User: What surface does this antibody Fv cover on its target, a CRM domain-containing protein from Verrucomicrobiota?

Target: MSDGLNAKLPGPLLRRLKSMGQLLPPTLMIGKQGLSPEFMRSLDAELEGRELVKIKFTAFKAEKKELVKKLALDSSSHLVMRVGNVAVLYRQNSDAAKRRISG

Starting design: VH: DVQLQESGPSLVKPSQTLSLTCSVTGDKFNFDAKSWIRKFPGNRLEYMGYVDYGGKASYNPSLKSRISITRDTSKNQYYLDLNSVTTEDTATYYCANPMLEYWGQGTLVTVSA VL: DIVLTQSPATLSVTPGNSVSLSCRASQSVYRRLHWYQQKSHESPRLLIKYSSLRQSGIPSRFRGRGRGTRFRLSINSVETEDFGMYFCQQGGNDPRTFGGGTKLEIK

Predicted structure:
């Protein structure tokens, strides 16, 4: 288990992120090509720019519970919520000047 | 527990095609791409390319004209073909997952007349 | 291609002392810089991903930091099991590339 980014989110922040996440449109889709390096780079770029990102599973719907865990681990993000075929991930930008979400 | 194992010939003659197989076991969520990496004498590592779950491949441009990476998901096997080899292709060849978290044990391939 | 320059090429250390290994990228890779250890007769082992995230099972004496073009791997109180090769690898641009490595050896 990695030290820094794997710490639990404070409860008030997590509740706020869930509330914000319910309103987000998905910006990334997991399709039949699976978890490709291109997808992972796109996810990293979205997290870096927006901090809170919603992903929709258009394939692998039966496996989504395990795949969201892998996605959070591989992108060094927190799983905020998973409902139906969508998941919301959060990663705070390490550059304070680029943060869009404050706790 | 995911395990990857490379197999194939240890000696290949110049101008021939080097063909290797990566066998993957223990991966019940086989939705990852798989990558090929090689380590030259002198400890230089080169990322060769990958093939994703849907069969789309991406290659290091330095190898683009000579390399083919394919897969058979029913066998959970991934294949490397490198055409027209020279002694400069002598290296230890590894397969790995896309984030390079799991590596095979590696197989040394010598290209020699 | 993004060139990763690791320094020093060889680092001699007495066990118990601390060391810092450098990796410099020819252009920004943001935090997409990963560190690997390779001991003799073994496959590479991922230590740290995304500059600072230590992988499961990696001792806390390994710490990574950096972003952009300059990265470091620190090993506090080097143990005899730590000797071997260390590589940085970038995933910020294709093709993915590796540094030339730093050999950590007993002084």
């Amino acid at each position: 288990m990695s030290d820094g980014l794997n710490a639990k989110l404070p409860g008030p922040l997590l509740r706020r992120l869930k509330s914000m996440g319910q309103l987000l449109p998905p910006t990334l889709m997991i399709g039949k090509q699976g978890l490709s390096p291109e997808f992972m780079r796109s996810l990293d770029a979205e997290l870096e720019g927006r901090e809170l990102v919603k992903i929709k599973f258009t394939a692998f719907k039966a496996e989504k519970k395990e795949l969201v865990k892998k996605l959070a681990l591989d992108s060094s993000s927190h799983l905020v919520m998973r409902v139906g075929n969508v998941a919301v991930l959060y990663r705070q930008n390490s550059d304070a000047a680029k943060r869009r979400i404050s706790g | 527990d995911v395990q990857l194992q490379e197999s194939g010939p240890s000696l290949v003659k110049p101008s021939q095609t080097l063909s290797l197989t990566c066998s993957v076991t223990g991966d019940k969520f086989n939705f990852d791409a798989k990558s090929w990496i090689r380590k030259f004498p002198g400890n230089r590592l080169e990322y060769m390319g990958y093939v994703d779950y849907g069969g789309k491949a991406s290659y290091n441009p330095s190898l683009k004209s000579r390399i083919s990476i394919t897969r058979d998901t029913s066998k959970n096997q991934y294949y490397l073909d490198l055409n027209s080899v020279t002694t400069e292709d002598t290296a230890t060849y590894y397969c790995a997952n896309p984030m390079l978290e799991y590596w095979g044990q590696g197989t040394l391939v010598t290209v020699s007349a | 291609d993004i060139v990763l320059t690791q320094s020093p090429a060889t680092l001699s250390v007495t066990p118990g002392n601390s060391v810092s290994l450098s990796c410099r990228a020819s252009q920004s890779v943001y935090r997409r810089l990963h560190w690997y250890q390779q001991k003799s007769h073994e496959s590479p082992r991922l230590l740290i991903k995304y500059s600072s995230l230590r992988q499961s099972g990696i001792p806390s004496r390994f710490r990574g930091r950096g972003r952009g073009t300059r990265f470091r791997l620190s090993i506090n109180s080097v143990e005899t099991e730590d000797f071997g090769m260390y590589f940085c690898q970038q995933g910020g641009n294709d093709p993915r590339t590796f540094g030339g490595g730093t050999k950590l050896e007993i002084k």

Advisor: It covers the loop around Q33 and L35, helical stretches from P37 to E48 and E63 to S75, and loops near the N-terminus and S94. H: and L: mark the binder's heavy and light chains, and target residues have no prefix. Numbering is sequential along each chain. All structures and binding changes here are computed predictions, not measurements.

User: The first round changes D to N at position H:32, Y to S at L:50 and R to N at L:54. What happens?

Advisor: H:D32 forms a salt bridge with K70. L:Y50 hydrogen-bonds to the D74 backbone and rests on S75, while L:R54 bonds to S2 and pairs with D3. Computed binding goes down sharply, leaving no reliable pose. Two charges and a ring vanish together, so no single loss can be blamed.

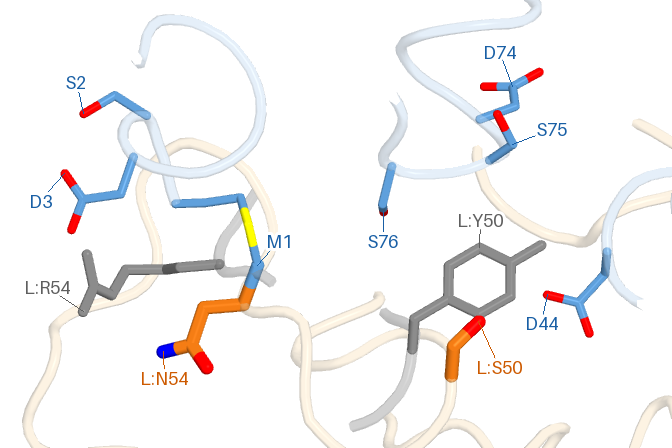
Y to S at L:50 and R to N at L:54 near D3, D74 and S75, with old side chains gray, new ones orange and target residues blue. In every panel, a dashed line is a polar contact in that particular model; the text counts only contacts that most of the models share.

User: What about S to L at position L:56?

Advisor: The serine hydrogen-bonds to the M1 backbone. Computed binding is essentially unchanged. Leucine only grazes S2 and N6, suggesting that this bond to the chain's tip matters little. The starting sequence remains the working design.

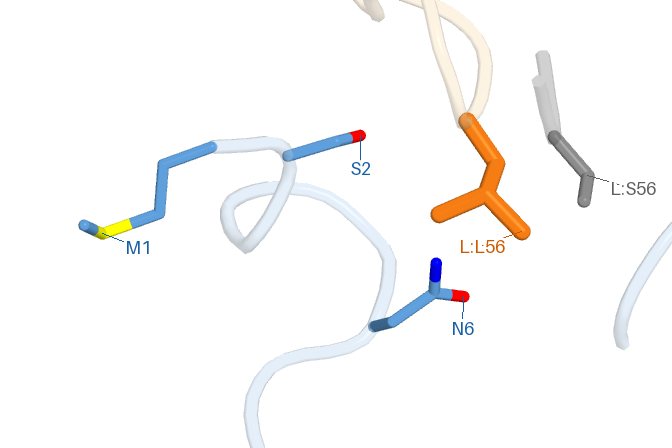
S to L at L:56, beside M1, S2 and N6.

User: And F to S at position H:31, with Q to Y at L:55?

Advisor: H:F31 sits against F60, E63 and L67, and its backbone bonds to that of L35. L:Q55 just brushes M1 and S2. The predicted effect is strongly negative, with no dependable pose. Serine probably leaves a hydrophobic patch uncovered, though the tyrosine could contribute.

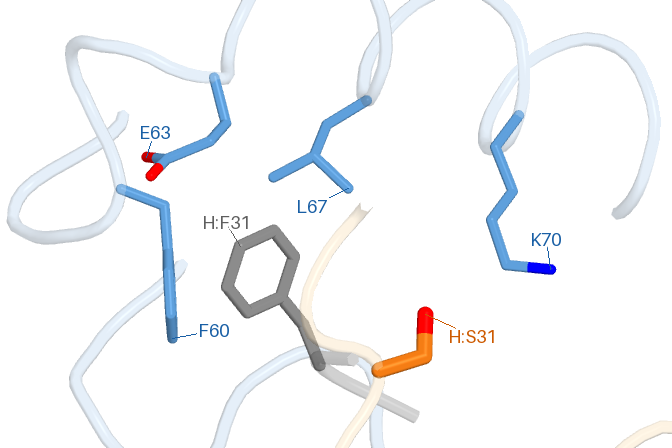
F to S at H:31, overlaid on the earlier pose near F60, E63 and L67.

User: How does G to I at position H:55 fare, with L to I at L:53?

Advisor: H:G55 hardly reaches Q33, and L:L53 leans on L5 and S76. The predicted effect is neutral, so neither mutation is kept. H:I55 finds no lasting contact and L:I53 retains only S76, so both sites seem to tolerate a branched side chain.

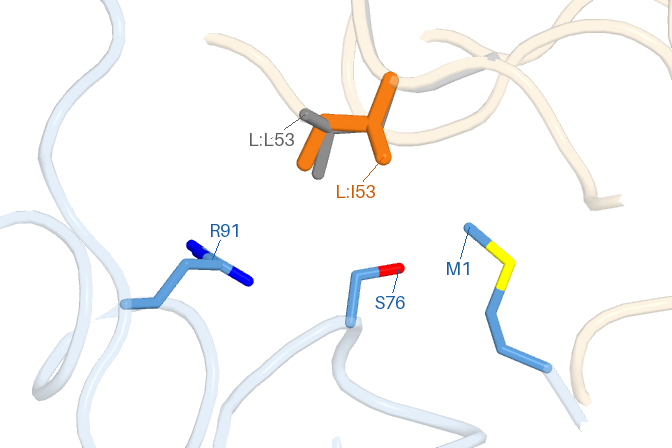
L to I at L:53 near S76 and R91, with the old binder overlaid on the new pose.

User: Suppose we change F to N at position H:31, K to W at L:49 and R to K at L:54?

Advisor: H:F31 covers the F60 and L67 patch, framework residue L:K49 bonds to the L73 backbone, and L:R54 holds S2 and D3. Computed binding goes far down, and no pose is trustworthy. A polar residue at H:31 again accompanies a collapse, which suggests the ring matters, but the bulky tryptophan is also a suspect.

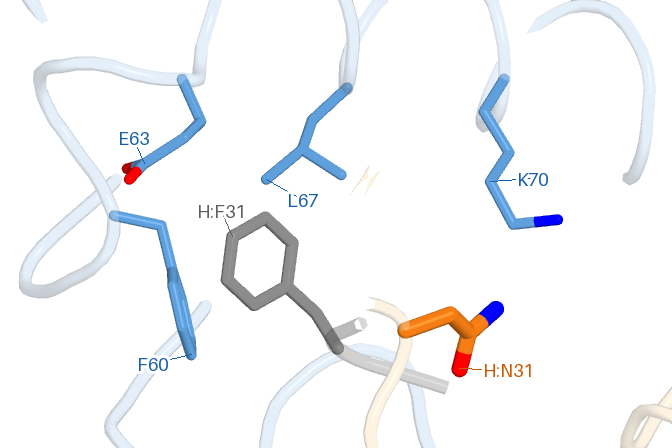
F to N at H:31, placed on the earlier pose beside F60, L67 and K70.

User: What follows from F to L at position H:29 and Y to V at H:50?

Advisor: H:F29 lies along E63 and E66, while H:Y50 presses on P37 and hydrogen-bonds to E38. The predicted effect is large and negative. No convincing pose emerges. Aromatic rings stack well on proline, which valine cannot imitate, but either lost ring could be responsible.

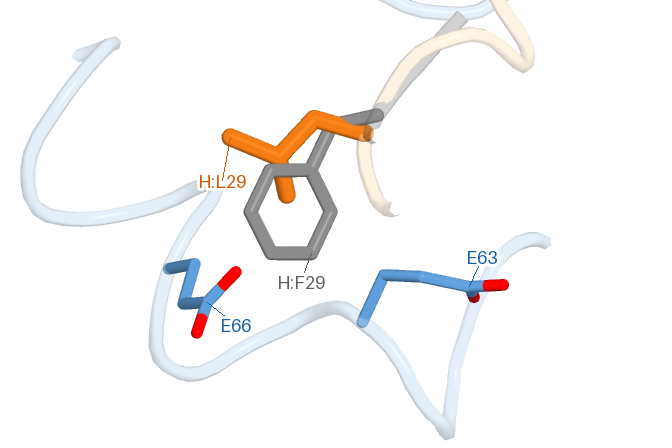
F to L at H:29, next to E63 and E66.

User: How about L to K at position L:53 and R to F at L:54?

Advisor: These residues contact L5 and S76, and S2 and D3, respectively. Computed binding holds about level, and the working design stands. Lysine touches and hydrogen-bonds to N6, while phenylalanine has no stable partner. The D3 salt bridge appears dispensable here, unless the new bond compensates.

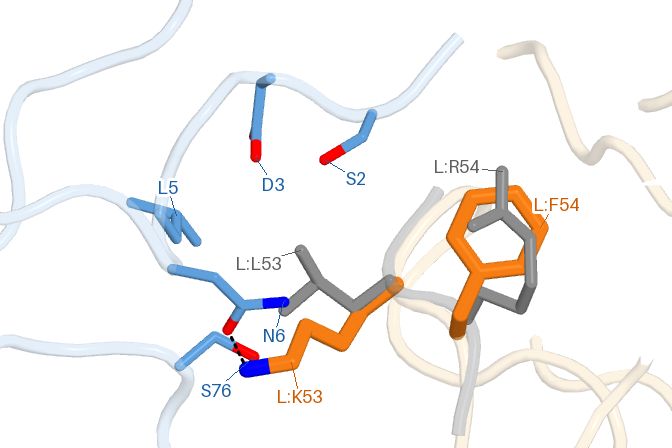
L to K at L:53 and R to F at L:54, near D3, L5 and N6.

User: What does G to F at position H:54 do alone?

Advisor: The glycine's backbone hydrogen-bonds to Q33. Computed binding goes down, and the pose becomes uncertain. Glycine allows close approach and unusual backbone angles, so a ring may crowd the target loop or distort the binder's.

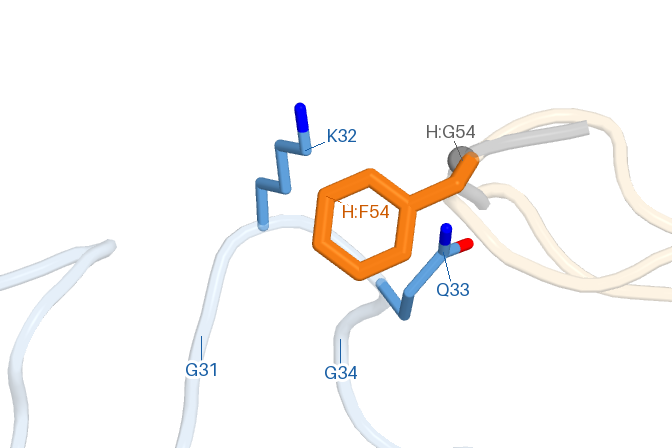
G to F at H:54, set on the earlier pose beside K32, Q33 and G34.

User: And F to L at position H:29, Y to F at H:53 and G to I at H:54?

Advisor: H:F29 contacts E63 and E66, H:Y53 rests on F60, and H:G54 bonds to Q33. Here the predicted effect is heavily negative, without a credible pose. This fits a need for glycine at H:54, although the other two mutations may add to the drop.

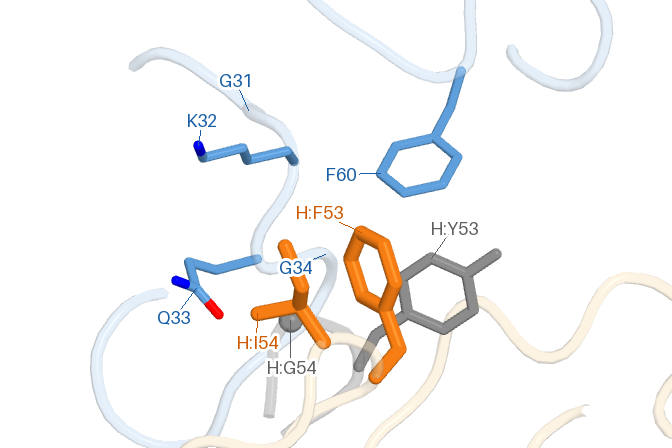
Y to F at H:53 and G to I at H:54, overlaid on the earlier pose near Q33 and F60.

User: What comes of Y to Q at position L:30, S to R at L:52 and R to E at L:54?

Advisor: The first two have no persistent contact, and L:R54 engages S2 and D3. The predicted effect is positive, and all three mutations enter the working design. L:Q30 stays clear of the target, L:R52 reaches S94, and L:E54 skims L5. Elsewhere, H:D32 meets L35 and the L:G91 backbone bonds to R41, while L:L53 leaves L5. Arginine's longer reach may help, but its share cannot be separated.

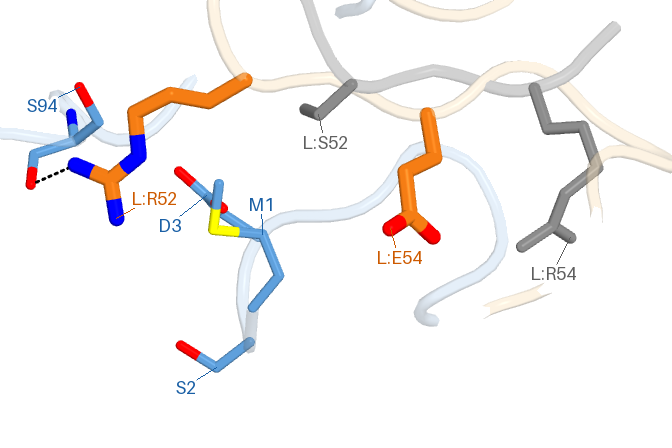
S to R at L:52 and R to E at L:54, with S94, S2 and D3.

User: What about R to L at position L:32?

Advisor: That arginine makes a salt bridge with D44. Computed binding goes down steeply, and no reliable pose remains. As the only mutation, it points to a need for positive charge facing this acidic helix residue, which leucine cannot supply.

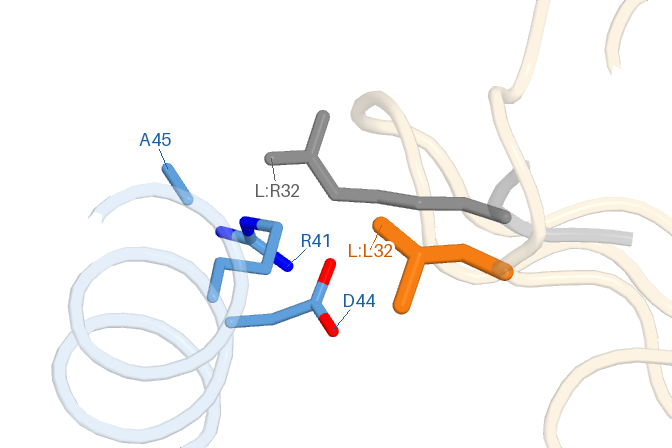
R to L at L:32, facing R41, D44 and A45.

User: And L to F at position L:53?

Advisor: In the working design, the leucine only brushes S76 and R91. Computed binding shows no real change, so leucine stays. The ring settles against both residues, and L:R67 pairs with D95, but L:K49 loses its bond to S76. These and other shifts may cancel out.

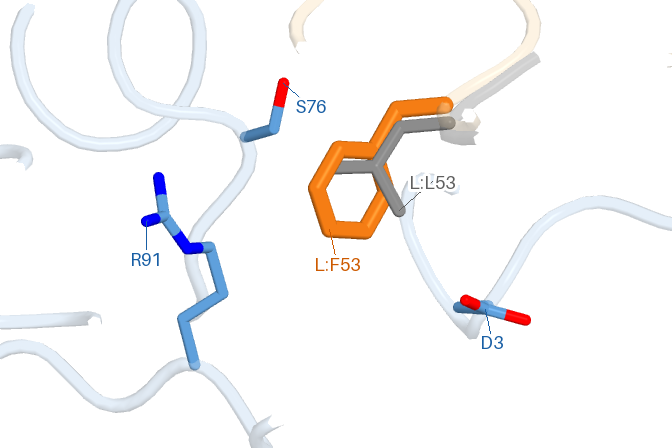
L to F at L:53, beside S76 and R91.

User: How does P to T at position H:98 turn out?

Advisor: This proline in the third heavy-chain loop rests on P37. Computed binding goes up, and threonine joins the working design. It keeps the P37 contact and hydrogen-bonds to the L35 backbone, while neighbouring H:M99 gains M40 and D74. Threonine can donate hydrogen bonds and proline cannot, which plausibly explains the gain.

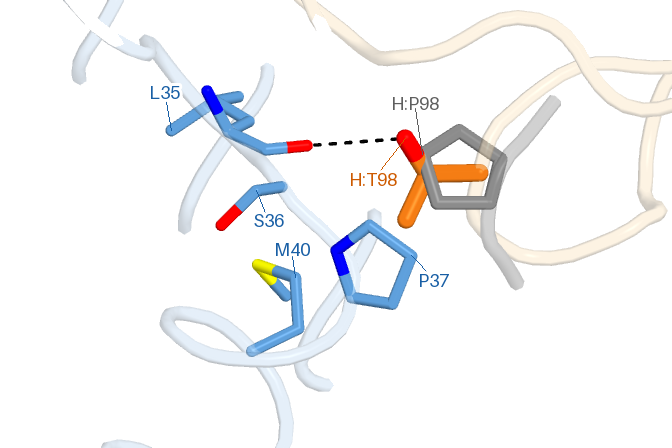
P to T at H:98, among L35, S36, P37 and M40.

User: What if we change D to Y at position H:52, L to I at L:53 and D to N at L:94?

Advisor: H:D52 touches Q33, L:L53 now contacts L5 and S76, and L:D94 forms a salt bridge with R41. The predicted effect is negative. Tyrosine keeps Q33 and adds a bond to S36, isoleucine retains only L5, and asparagine merely grazes E38. H:A33 gains a backbone bond to L35 as H:T98 loses its own. Giving up that threonine bond and the R41 bridge may outweigh the additions.

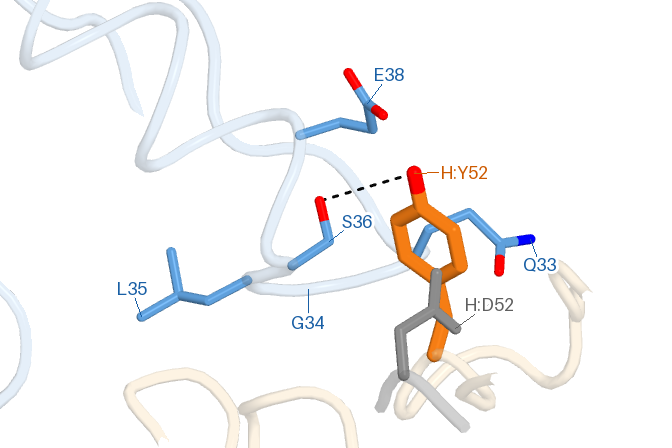
D to Y at H:52, near Q33, S36 and E38.

User: And Y to R at position H:50, with G to E at H:54?

Advisor: H:Y50 lies on P37, and H:G54 bonds to Q33. Computed binding goes down markedly, with no dependable pose. Arginine might seem suited to nearby E38, but the lost ring, the lost glycine or both probably cost more than it can offer.

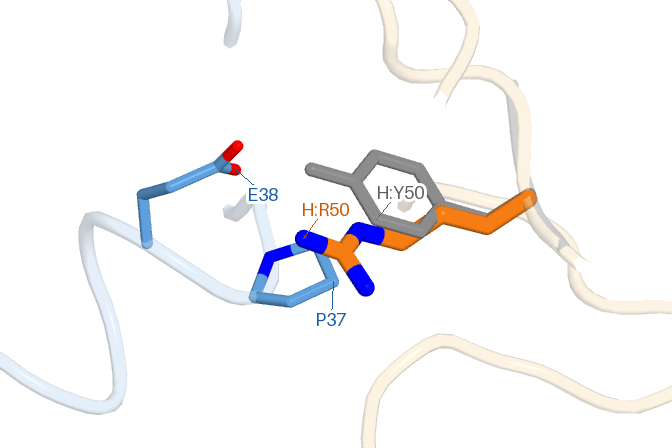
Y to R at H:50, placed on the earlier pose beside P37 and E38.

User: What happens with L to F at position L:53 and E to R at L:54?

Advisor: L:L53 contacts L5 and S76, while L:E54 has no steady partner. The predicted effect is strongly positive, and both mutations are kept. Phenylalanine lies against S76 and R91, and arginine lightly touches M1, S2 and D3. A positive charge may suit the vicinity of D3 better, and a ring can stack on R91. Still, phenylalanine alone is neutral before H:T98 arrives, so these contacts do not fully explain the size of the gain.

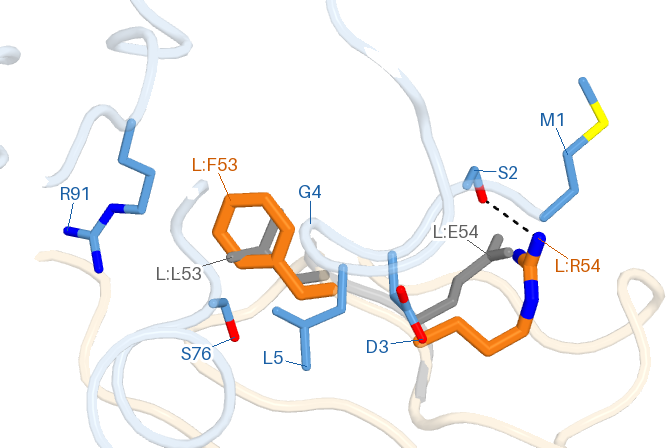
L to F at L:53 and E to R at L:54, near D3, S76 and R91.

User: Which design is best overall, and what does this target want?

Advisor: That last working design leads, with predicted binding far above the start and a confidently modelled interface. It carries H:T98, L:Q30, L:R52 and L:F53, with L:R54 restored.

Final design: VH: DVQLQESGPSLVKPSQTLSLTCSVTGDKFNFDAKSWIRKFPGNRLEYMGYVDYGGKASYNPSLKSRISITRDTSKNQYYLDLNSVTTEDTATYYCANTMLEYWGQGTLVTVSA VL: DIVLTQSPATLSVTPGNSVSLSCRASQSVQRRLHWYQQKSHESPRLLIKYSRFRQSGIPSRFRGRGRGTRFRLSINSVETEDFGMYFCQQGGNDPRTFGGGTKLEIK

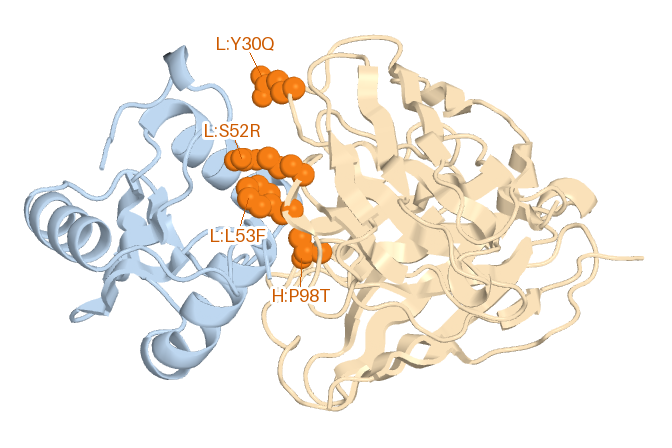
The whole final complex, with the target pale blue, the binder pale orange and side chains that differ from the start as orange spheres.

The predictions favor arginine at L:32 facing D44, glycine at H:54 beside Q33, and a small hydrogen-bond donor at H:98 for the L35 backbone. Single mutations support each of these.

Combined mutations suggest keeping aromatic rings at H:31 over F60 and L67 and at H:50 on P37, along with acidic residues at H:32 and L:94 opposite K70 and R41. The edge of the interface is more forgiving, and there the best prediction has L:R52 by S94, L:F53 on S76 and R91, and L:R54 near D3.

The predictions argue against bulk at H:54, a hydrophobic replacement for the D44 salt bridge and, less certainly, small polar residues on the F60 patch.